# Nanobody mutations against an MmcQ/YjbR family DNA-binding protein

Target, an MmcQ/YjbR family DNA-binding protein: MINRNEIFAYVKEKFDSEPDYPWLKFPNYAVLRHNGNGKWYGLIMNVPRIKLGLSGEGSIDIINLKCDPGFNSLLRNEQGILPAYHMNKEHWITIVLDSLFPKEEIYNLINWSYDLTK

Starting nanobody, numbered sequentially along the chain: QVQLQESGGGLVQAGGSLRLSCAASGTIASFFLDGWYRQAPGKQREWVAGINYRGIIDYADFVKGRFTISRDNAKNTVFLQMNSLKPEDTAVYYCNRLYFSGLRPYNPWGKGTQVTVSS

Predicted complex (target, then binder):
């Protein structure tokens, strides 16, 4: 389990990347993009649990990451990885940040998304 | 670092079987994903089956029930058992691994092995 501030610190240190908030209506939606070409490598959202098919009330933070379609279905068998919310489900996955999926592997998948979107 | 080598392709009649092997050399990461892909002439490479480091498996719909992926961890080798082969299964089959080392992704491909299914 990880929170969005840990992700922001990580991508700042690793990629000199900072979150961008392009939607005034959704001030908590943060885009992670490359400095040079502006391509998105991540999207952090706060989403009602029911819209993700999760039990319990309220909302939860997720990150959407780019992935290879070939490994997409296999990754979605991990606890805390879901079909992409609000993004192309073939090329993206959703990771629930407050889940049992290991923090170190979330960082690895962020790094992979960054490489895929160069 | 990890190098992959496929073997076991060949010519087989429709309805027959083949077993492909993908031998991996190099270090075994704690988190990795293995996959089989195929590419027919003039078509895009397509995913066939995958197995993760914990042994969780998934298949593309067009091979489900006919193909079986497995792995021998001691030999660092992934297998694809292909049964009830059809002419449309004719392709070069590739194995591929996604793994991480030093917080950097590596996604090597094998050289491929030809599978030809005659009618």
């Amino acid at each position: 389990m990880i929170n969005r501030n840990e992700i922001f610190a990580y991508v700042k240190e690793k990629f000199d990347s900072e979150p961008d908030y392009p939607w005034l209506k959704f001030p908590n939606y943060a885009v992670l993009r490359h400095n040079g070409n502006g391509k998105w490598y991540g999207l952090i959202m706060n989403v009602p649990r029911i819209k993700l098919g999760l039990s319990g009330e309220g909302s939860i933070d997720i990150i959407n990451l780019k992935c290879d379609p070939g490994f997409n279905s296999l990754l979605r068998n991990e606890q805390g990885i879901l079909p992409a919310y609000h993004m192309n489900k073939e090329h993206w996955i959703t990771i629930v940040l407050d889940s049992l999926f290991p923090k170190e592997e979330i960082y690895n998948l962020i790094n992979w998304s960054y490489d895929l979107t160069k | 670092q990890v190098q992959l080598q496929e073997s076991g392709g060949g010519l087989v009649q429709a309805g027959g079987s083949l077993r492909l092997s993908c031998a991996a050399s190099g270090t075994i990461a704690s988190f990795f994903l293995d996959g089989w892909y195929r590419q027919a002439p003039g078509k895009q490479r397509e995913w066939v089956a995958g197995i993760n480091y914990r042994g969780i498996i998934d298949y593309a719909d067009f091979v489900k029930g006919r193909f079986t992926i497995s792995r021998d961890n001691a030999k660092n080798t992934v297998f694809l058992q292909m049964n009830s082969l059809k002419p449309e299964d004719t392709a070069v089959y590739y194995c591929n691994r996604l793994y991480f080392s030093g917080l950097r992704p590596y996604n090597p491909w094998g050289k491929g092995t030809q599978v030809t299914v005659s009618s």

Every structure and effect described here was predicted, and none rests on a binding measurement.

## CDR contacts with the target's helices

The first trial, Phe31His/Pro105Arg, was predicted to be strongly deleterious relative to the starting design. In CDR1, Phe31 had rested against target Leu75, Phe101 and Glu105, while Pro105 in CDR3 had met target Asn111, Trp112 and Asp115. The variant could not be placed reliably. Trading two nonpolar rings for polar side chains probably weakened both patches.

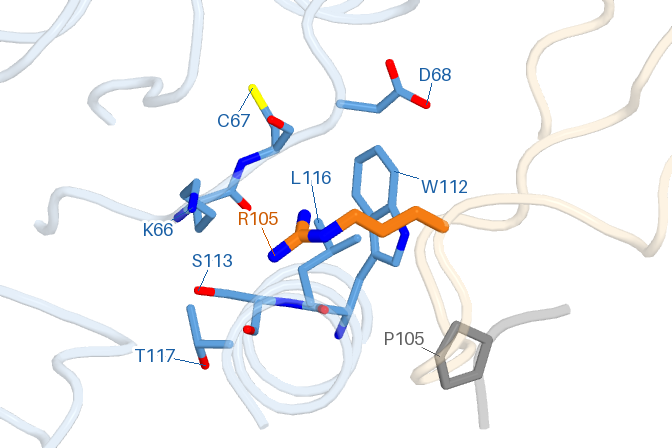
Pro105Arg, overlaid on the earlier pose near target Asp68, Trp112 and Leu116, with the old side chain gray, the new one orange and target residues blue. In every panel, a dashed line is a polar contact in that particular model; the text counts only contacts that most of the models share.

Asn96Asp/Leu103Phe, both in CDR3, gave a far poorer predicted binder. Asn96 had grazed target Phe71, and the backbone of Leu103 had hydrogen-bonded to target Asn111. No dependable pose emerged. A new charge beside an aromatic ring may have been costly, since such a surface offers little to replace lost water.

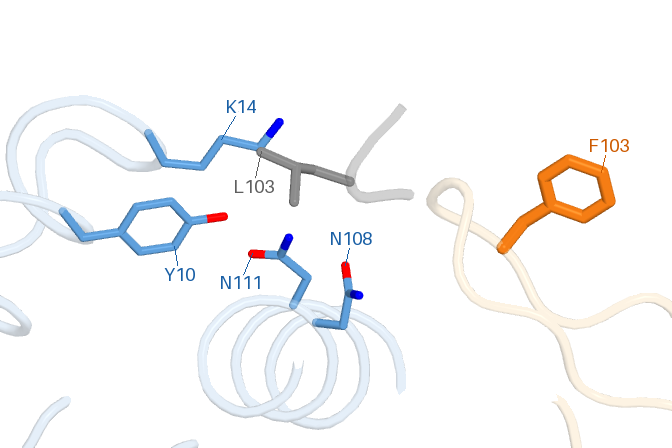
Leu103Phe, overlaid on the earlier pose near target Tyr10, Asn108 and Asn111.

Phe31Thr/Asn107Leu was predicted to be deleterious. Asn107 in CDR3 had only skirted target Asp68 and Phe71, whereas Phe31 had covered a substantial patch. The binding mode became uncertain, perhaps because threonine was too small to span target Leu75 and Phe101.

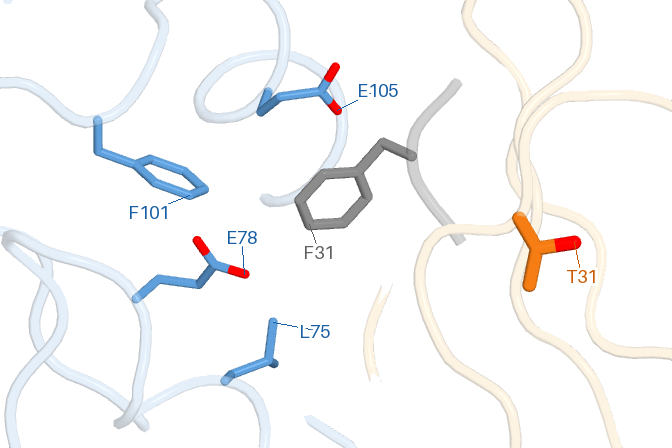
Phe31Thr, overlaid on the earlier pose near target Leu75, Phe101 and Glu105.

For Leu33His/Leu98Ile, the prediction was severely deleterious. Leu33 in CDR1 had nestled among target Phe71, Leu74 and Leu75, and Leu98 in CDR3 had bridged target Phe71 and Trp112. No convincing complex formed in the model. A polar ring and a change in branching could each have spoiled this hydrophobic fit.

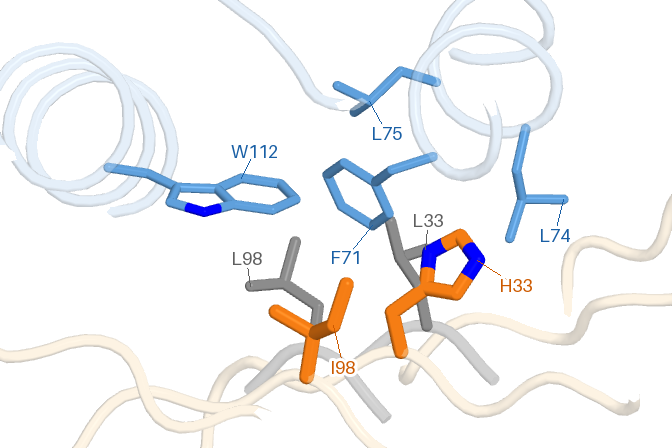
Leu33His/Leu98Ile with target Phe71, Leu74, Leu75 and Trp112.

Leu33Gly/Tyr53Ile also made a much poorer predicted binder, leaving the starting design as the running best. Glycine removed the side chain from the same hydrophobic cluster, and isoleucine replaced a CDR2 ring that had leaned on target Glu78. Lost packing could explain why the pose was unresolved.

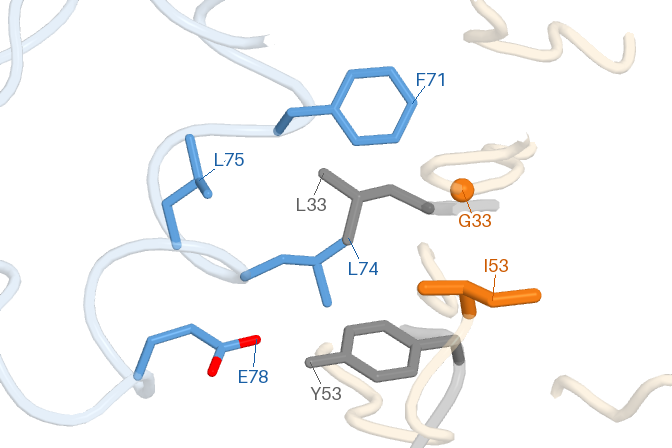
Leu33Gly/Tyr53Ile with target Phe71, Leu74, Leu75 and Glu78.

## CDR2 beside target Asn77 and Glu78

Asn52Ser/Arg54Lys/Ile56Val was predicted to be beneficial and became the running best. Asn52 had contacted target Leu74 and hydrogen-bonded to target Glu78; serine lost that bond and only brushed Leu74. Lys54 preserved the salt bridge to Glu78, and Val56 still lay against target Asn77. The contacts did not explain the gain, although three smaller side chains may have let the loop settle more comfortably.

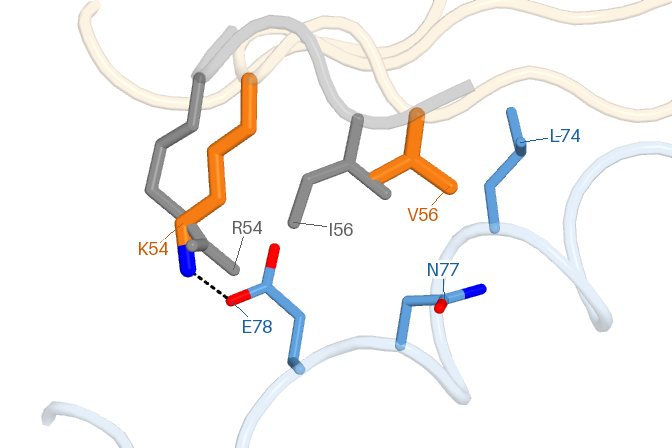
Ile56Val and Arg54Lys with target Leu74, Asn77 and Glu78.

## The surroundings of target Phe71

Asp34Met/Gly35Leu, at the end of CDR1, produced a far poorer predicted binder than the new running best. Both original residues had been marginally in touch with target Phe71, and Asp34 also with target Leu74. The variant had no trustworthy pose, and these faint contacts did not reveal which mutation was responsible.

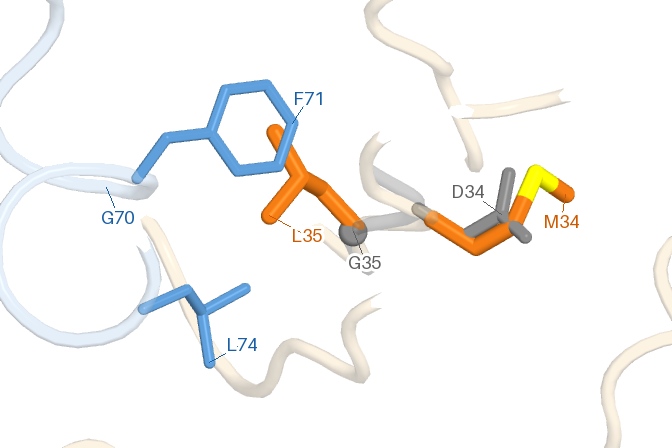
Gly35Leu/Asp34Met, overlaid on the earlier pose near target Gly70, Phe71 and Leu74.

Gly35Ile/Arg104Lys yielded a better predicted binder, and both mutations were carried forward. Ile35 sat against target Phe71, which glycine had scarcely reached. In CDR3, Arg104 had made no persistent contact and lysine only grazed target Asn108, while binder Pro105 lost its contact with target Asn111. Added hydrophobic contact with Phe71 was the likeliest benefit, though it was not tested alone.

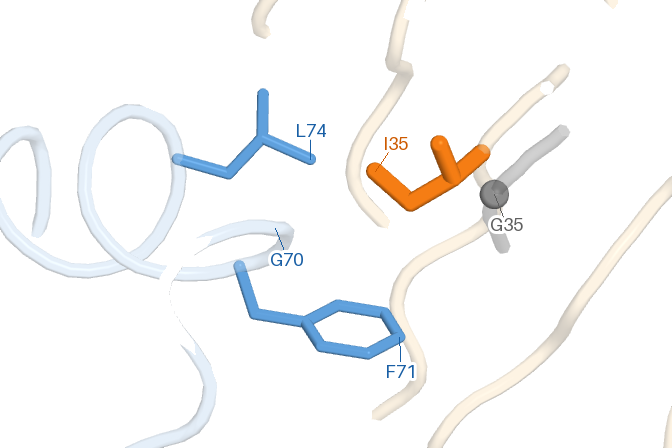
Gly35Ile with target Gly70, Phe71 and Leu74.

## CDR3 along the target's C-terminal helix

Lys54Arg/Phe100Tyr was predicted to be highly deleterious. Arg54 kept the salt bridge to target Glu78 and reached target Pro102. In CDR3, Phe100 had lain against target Asn108, Leu109 and Trp112; tyrosine hydrogen-bonded to the Asn108 backbone but lost Leu109. Elsewhere, binder Phe31 gave up target Leu75, Phe101 and Glu105, while binder Phe32 picked up Leu75 and Glu105, and Ile35 reached target Gly70. Because Arg54 had been tolerated in the starting design, the added hydroxyl was the stronger suspect for this rearrangement.

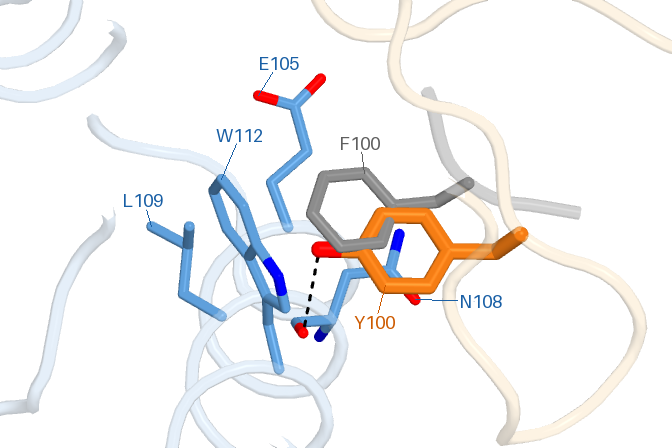
Phe100Tyr with target Glu105, Asn108, Leu109 and Trp112.

Leu103Tyr/Asn107Leu was predicted to be beneficial and took over as the running best. Position 103 exchanged its backbone hydrogen bond to target Asn111 for a hydrogen bond to target Glu104 and packing against Glu104 and target Tyr107. Tyrosine's ring and hydroxyl seemed well matched to this partly polar patch. Binder Leu107 made firm contact with target Phe71, which asparagine had only skimmed. Either could have supplied the gain, and the earlier loss with Asn107Leu now seemed more attributable to Phe31Thr.

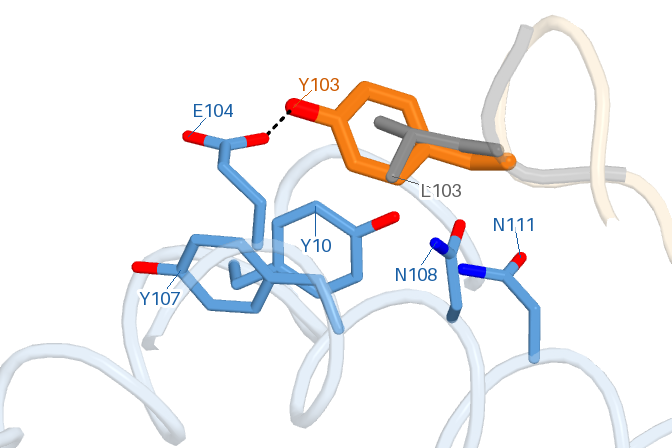
Leu103Tyr with target Tyr10, Glu104, Tyr107 and Asn111.

## The face formed by target Phe71, Leu74 and Leu75

Ser30Lys/Leu33Phe/Leu107Gly gave a much poorer predicted binder. Ser30 in CDR1 had been at the fringe, near target Glu105, but both leucines had pressed against target Phe71. No reliable pose was found. Phenylalanine may have crowded the site at 33 while glycine left a gap at 107.

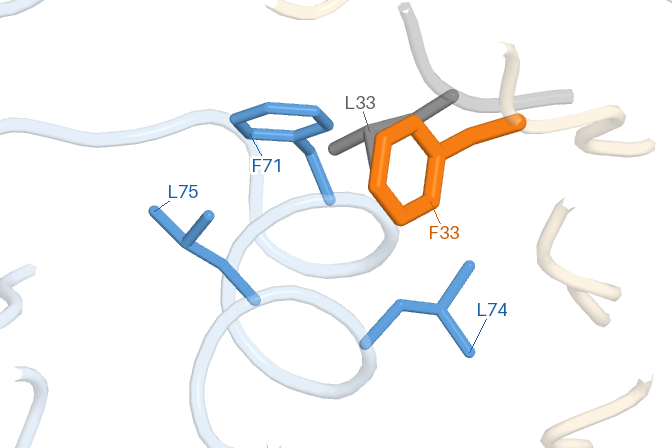
Leu33Phe with target Phe71, Leu74 and Leu75.

The prediction for Gly50Ile/Ile51Trp/Arg97Tyr was strongly deleterious. Gly50 and Ile51 in CDR2 had made glancing contact with target Leu74, as had Arg97 in CDR3 with target Phe71. The variant's placement was uncertain. The added bulk may have disturbed the nanobody's own structure as well as the interface.

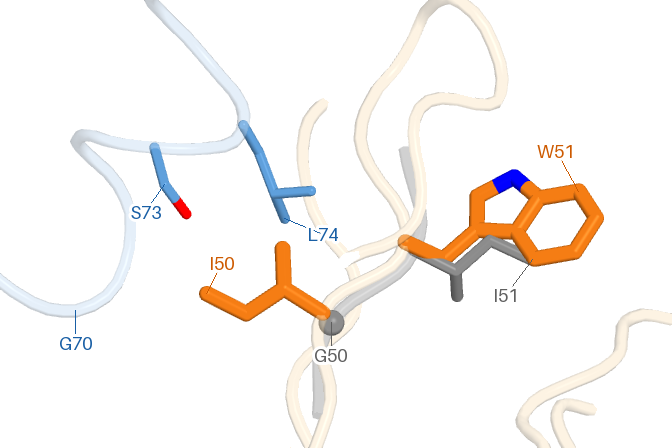
Gly50Ile and Ile51Trp, overlaid on the earlier pose near target Gly70, Ser73 and Leu74.

Ser52Pro/Leu107Gly was a far poorer predicted binder. Where serine had brushed target Leu74, proline met target Asn77 and Glu78, and the backbones of binder Tyr53 and Lys54 gained hydrogen bonds to Glu78. Binder Ile35 also reached Leu74. However, Gly107 lost target Phe71, Phe31 lost target Leu75, Leu33 lost Leu74, and framework Trp47 lost its hydrogen bond to the backbone of target Gly70. The new contacts apparently could not compensate for a loosened hydrophobic center.

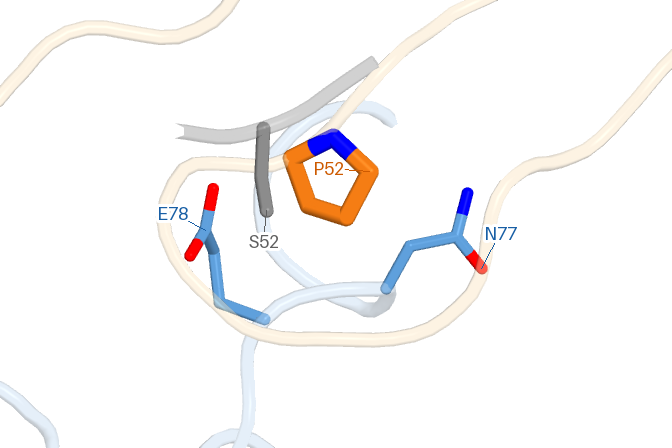
Ser52Pro with target Asn77 and Glu78, with the old binder overlaid on the new pose.

Gly50Met/Tyr53Asn/Phe100Thr was predicted to be very deleterious. Methionine added bulk near target Leu74, while the other mutations removed two rings: Tyr53 had contacted and hydrogen-bonded to target Glu78, and Phe100 had covered target Asn108, Leu109 and Trp112. The model settled on no clear pose, plausibly because short polar side chains could not replace that surface.

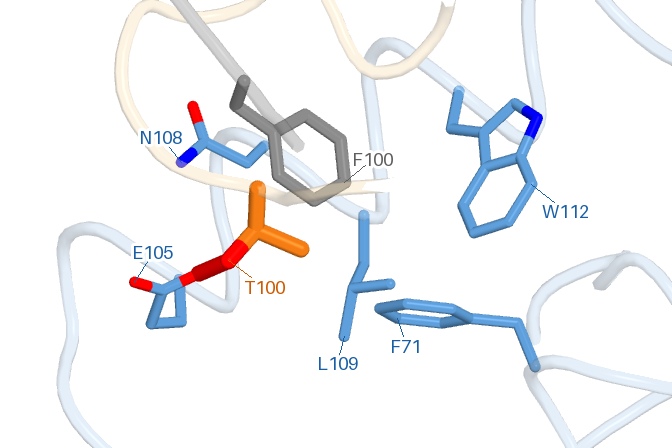
Phe100Thr with target Phe71, Asn108, Leu109 and Trp112.

With Leu33Lys/Asp58Gly, the nanobody became a much poorer predicted binder. Lysine brought a charge to the position facing target Phe71, Leu74 and Leu75, and glycine removed the CDR2 side chain that had hydrogen-bonded to target Ser73. Either could account for the lack of a credible complex.

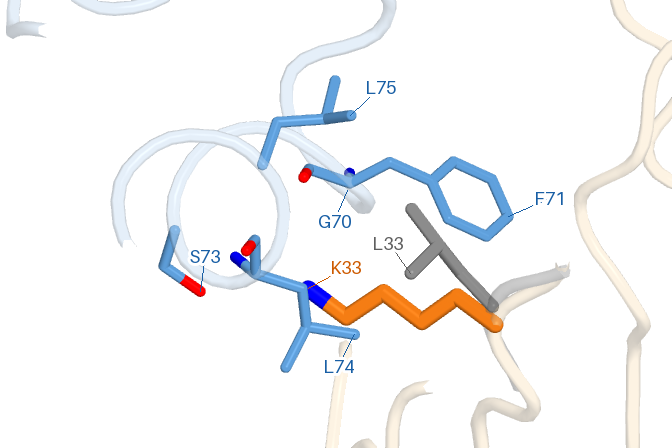
Leu33Lys, overlaid on the earlier pose near target Phe71, Leu74 and Leu75.

Ser30Thr/Leu33Trp was predicted to be severely deleterious. Thr30 lost serine's slight contact with target Glu105. Trp33 retained all three of leucine's hydrophobic partners and added a hydrogen bond to target Glu78, but binder Phe31 lost its contacts with target Leu75 and Glu78. The large indole appeared to gain its place at that neighbor's expense.

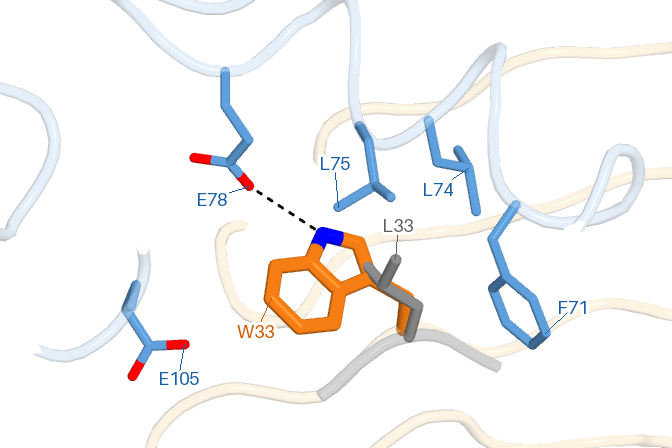
Leu33Trp with target Phe71, Leu74, Leu75 and Glu78.

Leu33Phe/Gly50Asp made a far poorer predicted binder. It put a larger ring where leucine had fitted against target Phe71, Leu74 and Leu75, and a carboxylate where glycine had just reached Leu74. The pose could not be established, and crowding and charge burial were both plausible causes.

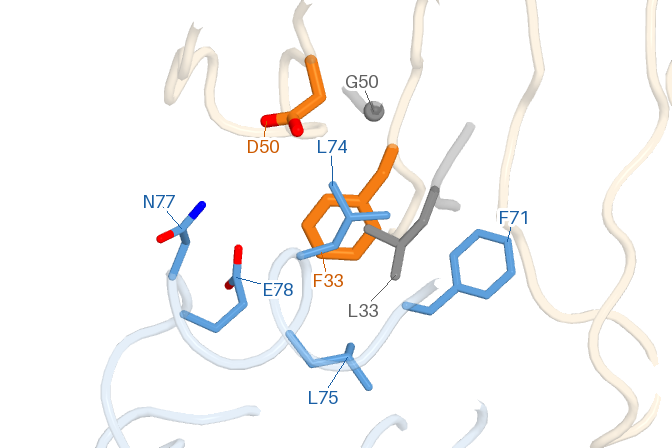
Leu33Phe/Gly50Asp with target Phe71, Leu74, Leu75 and Asn77.

Ile35Leu/Asn96His was predicted to be roughly neutral and was not carried forward. Leu35 kept isoleucine's contact with target Phe71 and added target Gly70, while His96 engaged Phe71 more fully than asparagine had. These extra contacts brought no evident advantage. Leucine's acceptance here suggested that Asp34Met had been the larger problem in the earlier Asp34Met/Gly35Leu trial.

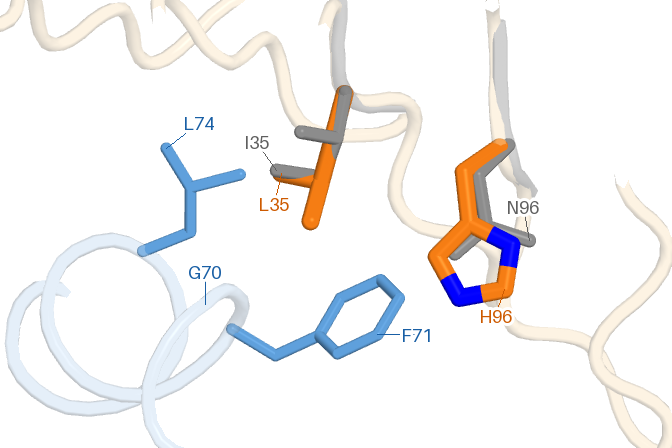
Ile35Leu/Asn96His with target Gly70, Phe71 and Leu74.

Leu33Met/Ser52Leu gave a poorer predicted binder. Methionine kept the contacts with target Phe71, Leu74 and Leu75, and Leu52 lay against target Glu78 instead of brushing Leu74. No major contact was lost, so the cause was unclear; methionine's flexibility or a nonpolar group beside the carboxylate may have contributed.

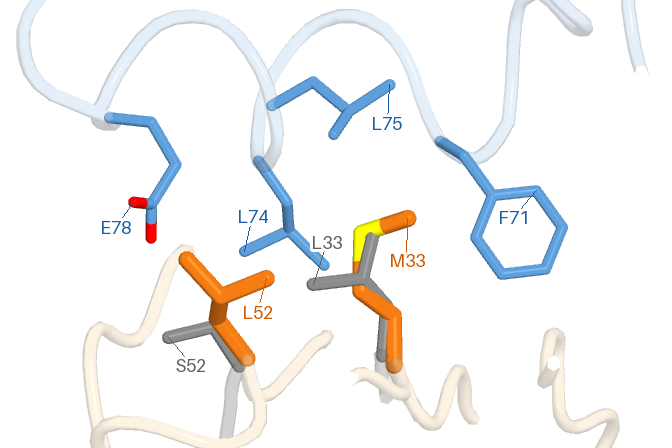
Leu33Met/Ser52Leu with target Phe71, Leu74, Leu75 and Glu78.

## The whole interface

The overall best design carried Gly35Ile/Asn52Ser/Arg54Lys/Ile56Val/Leu103Tyr/Arg104Lys/Asn107Leu. It was a far better predicted binder than the starting nanobody, and its interface was modelled with confidence.

Final nanobody: QVQLQESGGGLVQAGGSLRLSCAASGTIASFFLDIWYRQAPGKQREWVAGISYKGVIDYADFVKGRFTISRDNAKNTVFLQMNSLKPEDTAVYYCNRLYFSGYKPYLPWGKGTQVTVSS

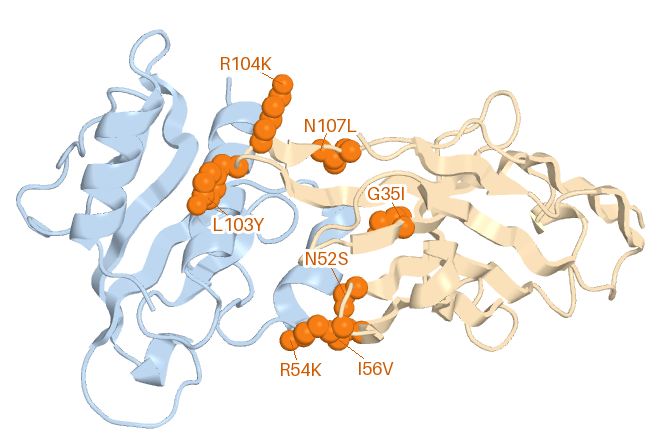
The final complex, with the target pale blue, the binder pale orange and side chains that differ from the start shown as orange spheres.

The predictions favored aliphatic side chains around target Phe71, supplied by binder Leu33, Ile35, Leu98 and Leu107, with leucine also acceptable at 35. Position 33, which also met target Leu74 and Leu75, appeared especially selective: every variant replacing its leucine fared worse, though each carried other mutations. Phenylalanines flanked this center, binder Phe31 against target Leu75 and Phe101, and binder Phe100 against target Leu109 and Trp112, with Pro105 also on Trp112.

Around the rim, the favored design paired Tyr53 and a positively charged Lys54 with target Glu78, Asp58 with target Ser73, Trp47 with the backbone of target Gly70, and Tyr103 with target Glu104 and Tyr107. Compact Ser52 and Val56 accompanied a predicted gain in CDR2.

The predictions argued against charge or extra bulk at binder position 33, any enlargement of Gly50, glycine at 107, and polar replacements for Phe31 or Phe100, although these lessons all came from combined mutations. Above all, they disfavored new hydrogen bonds that came at the cost of the existing hydrophobic fit.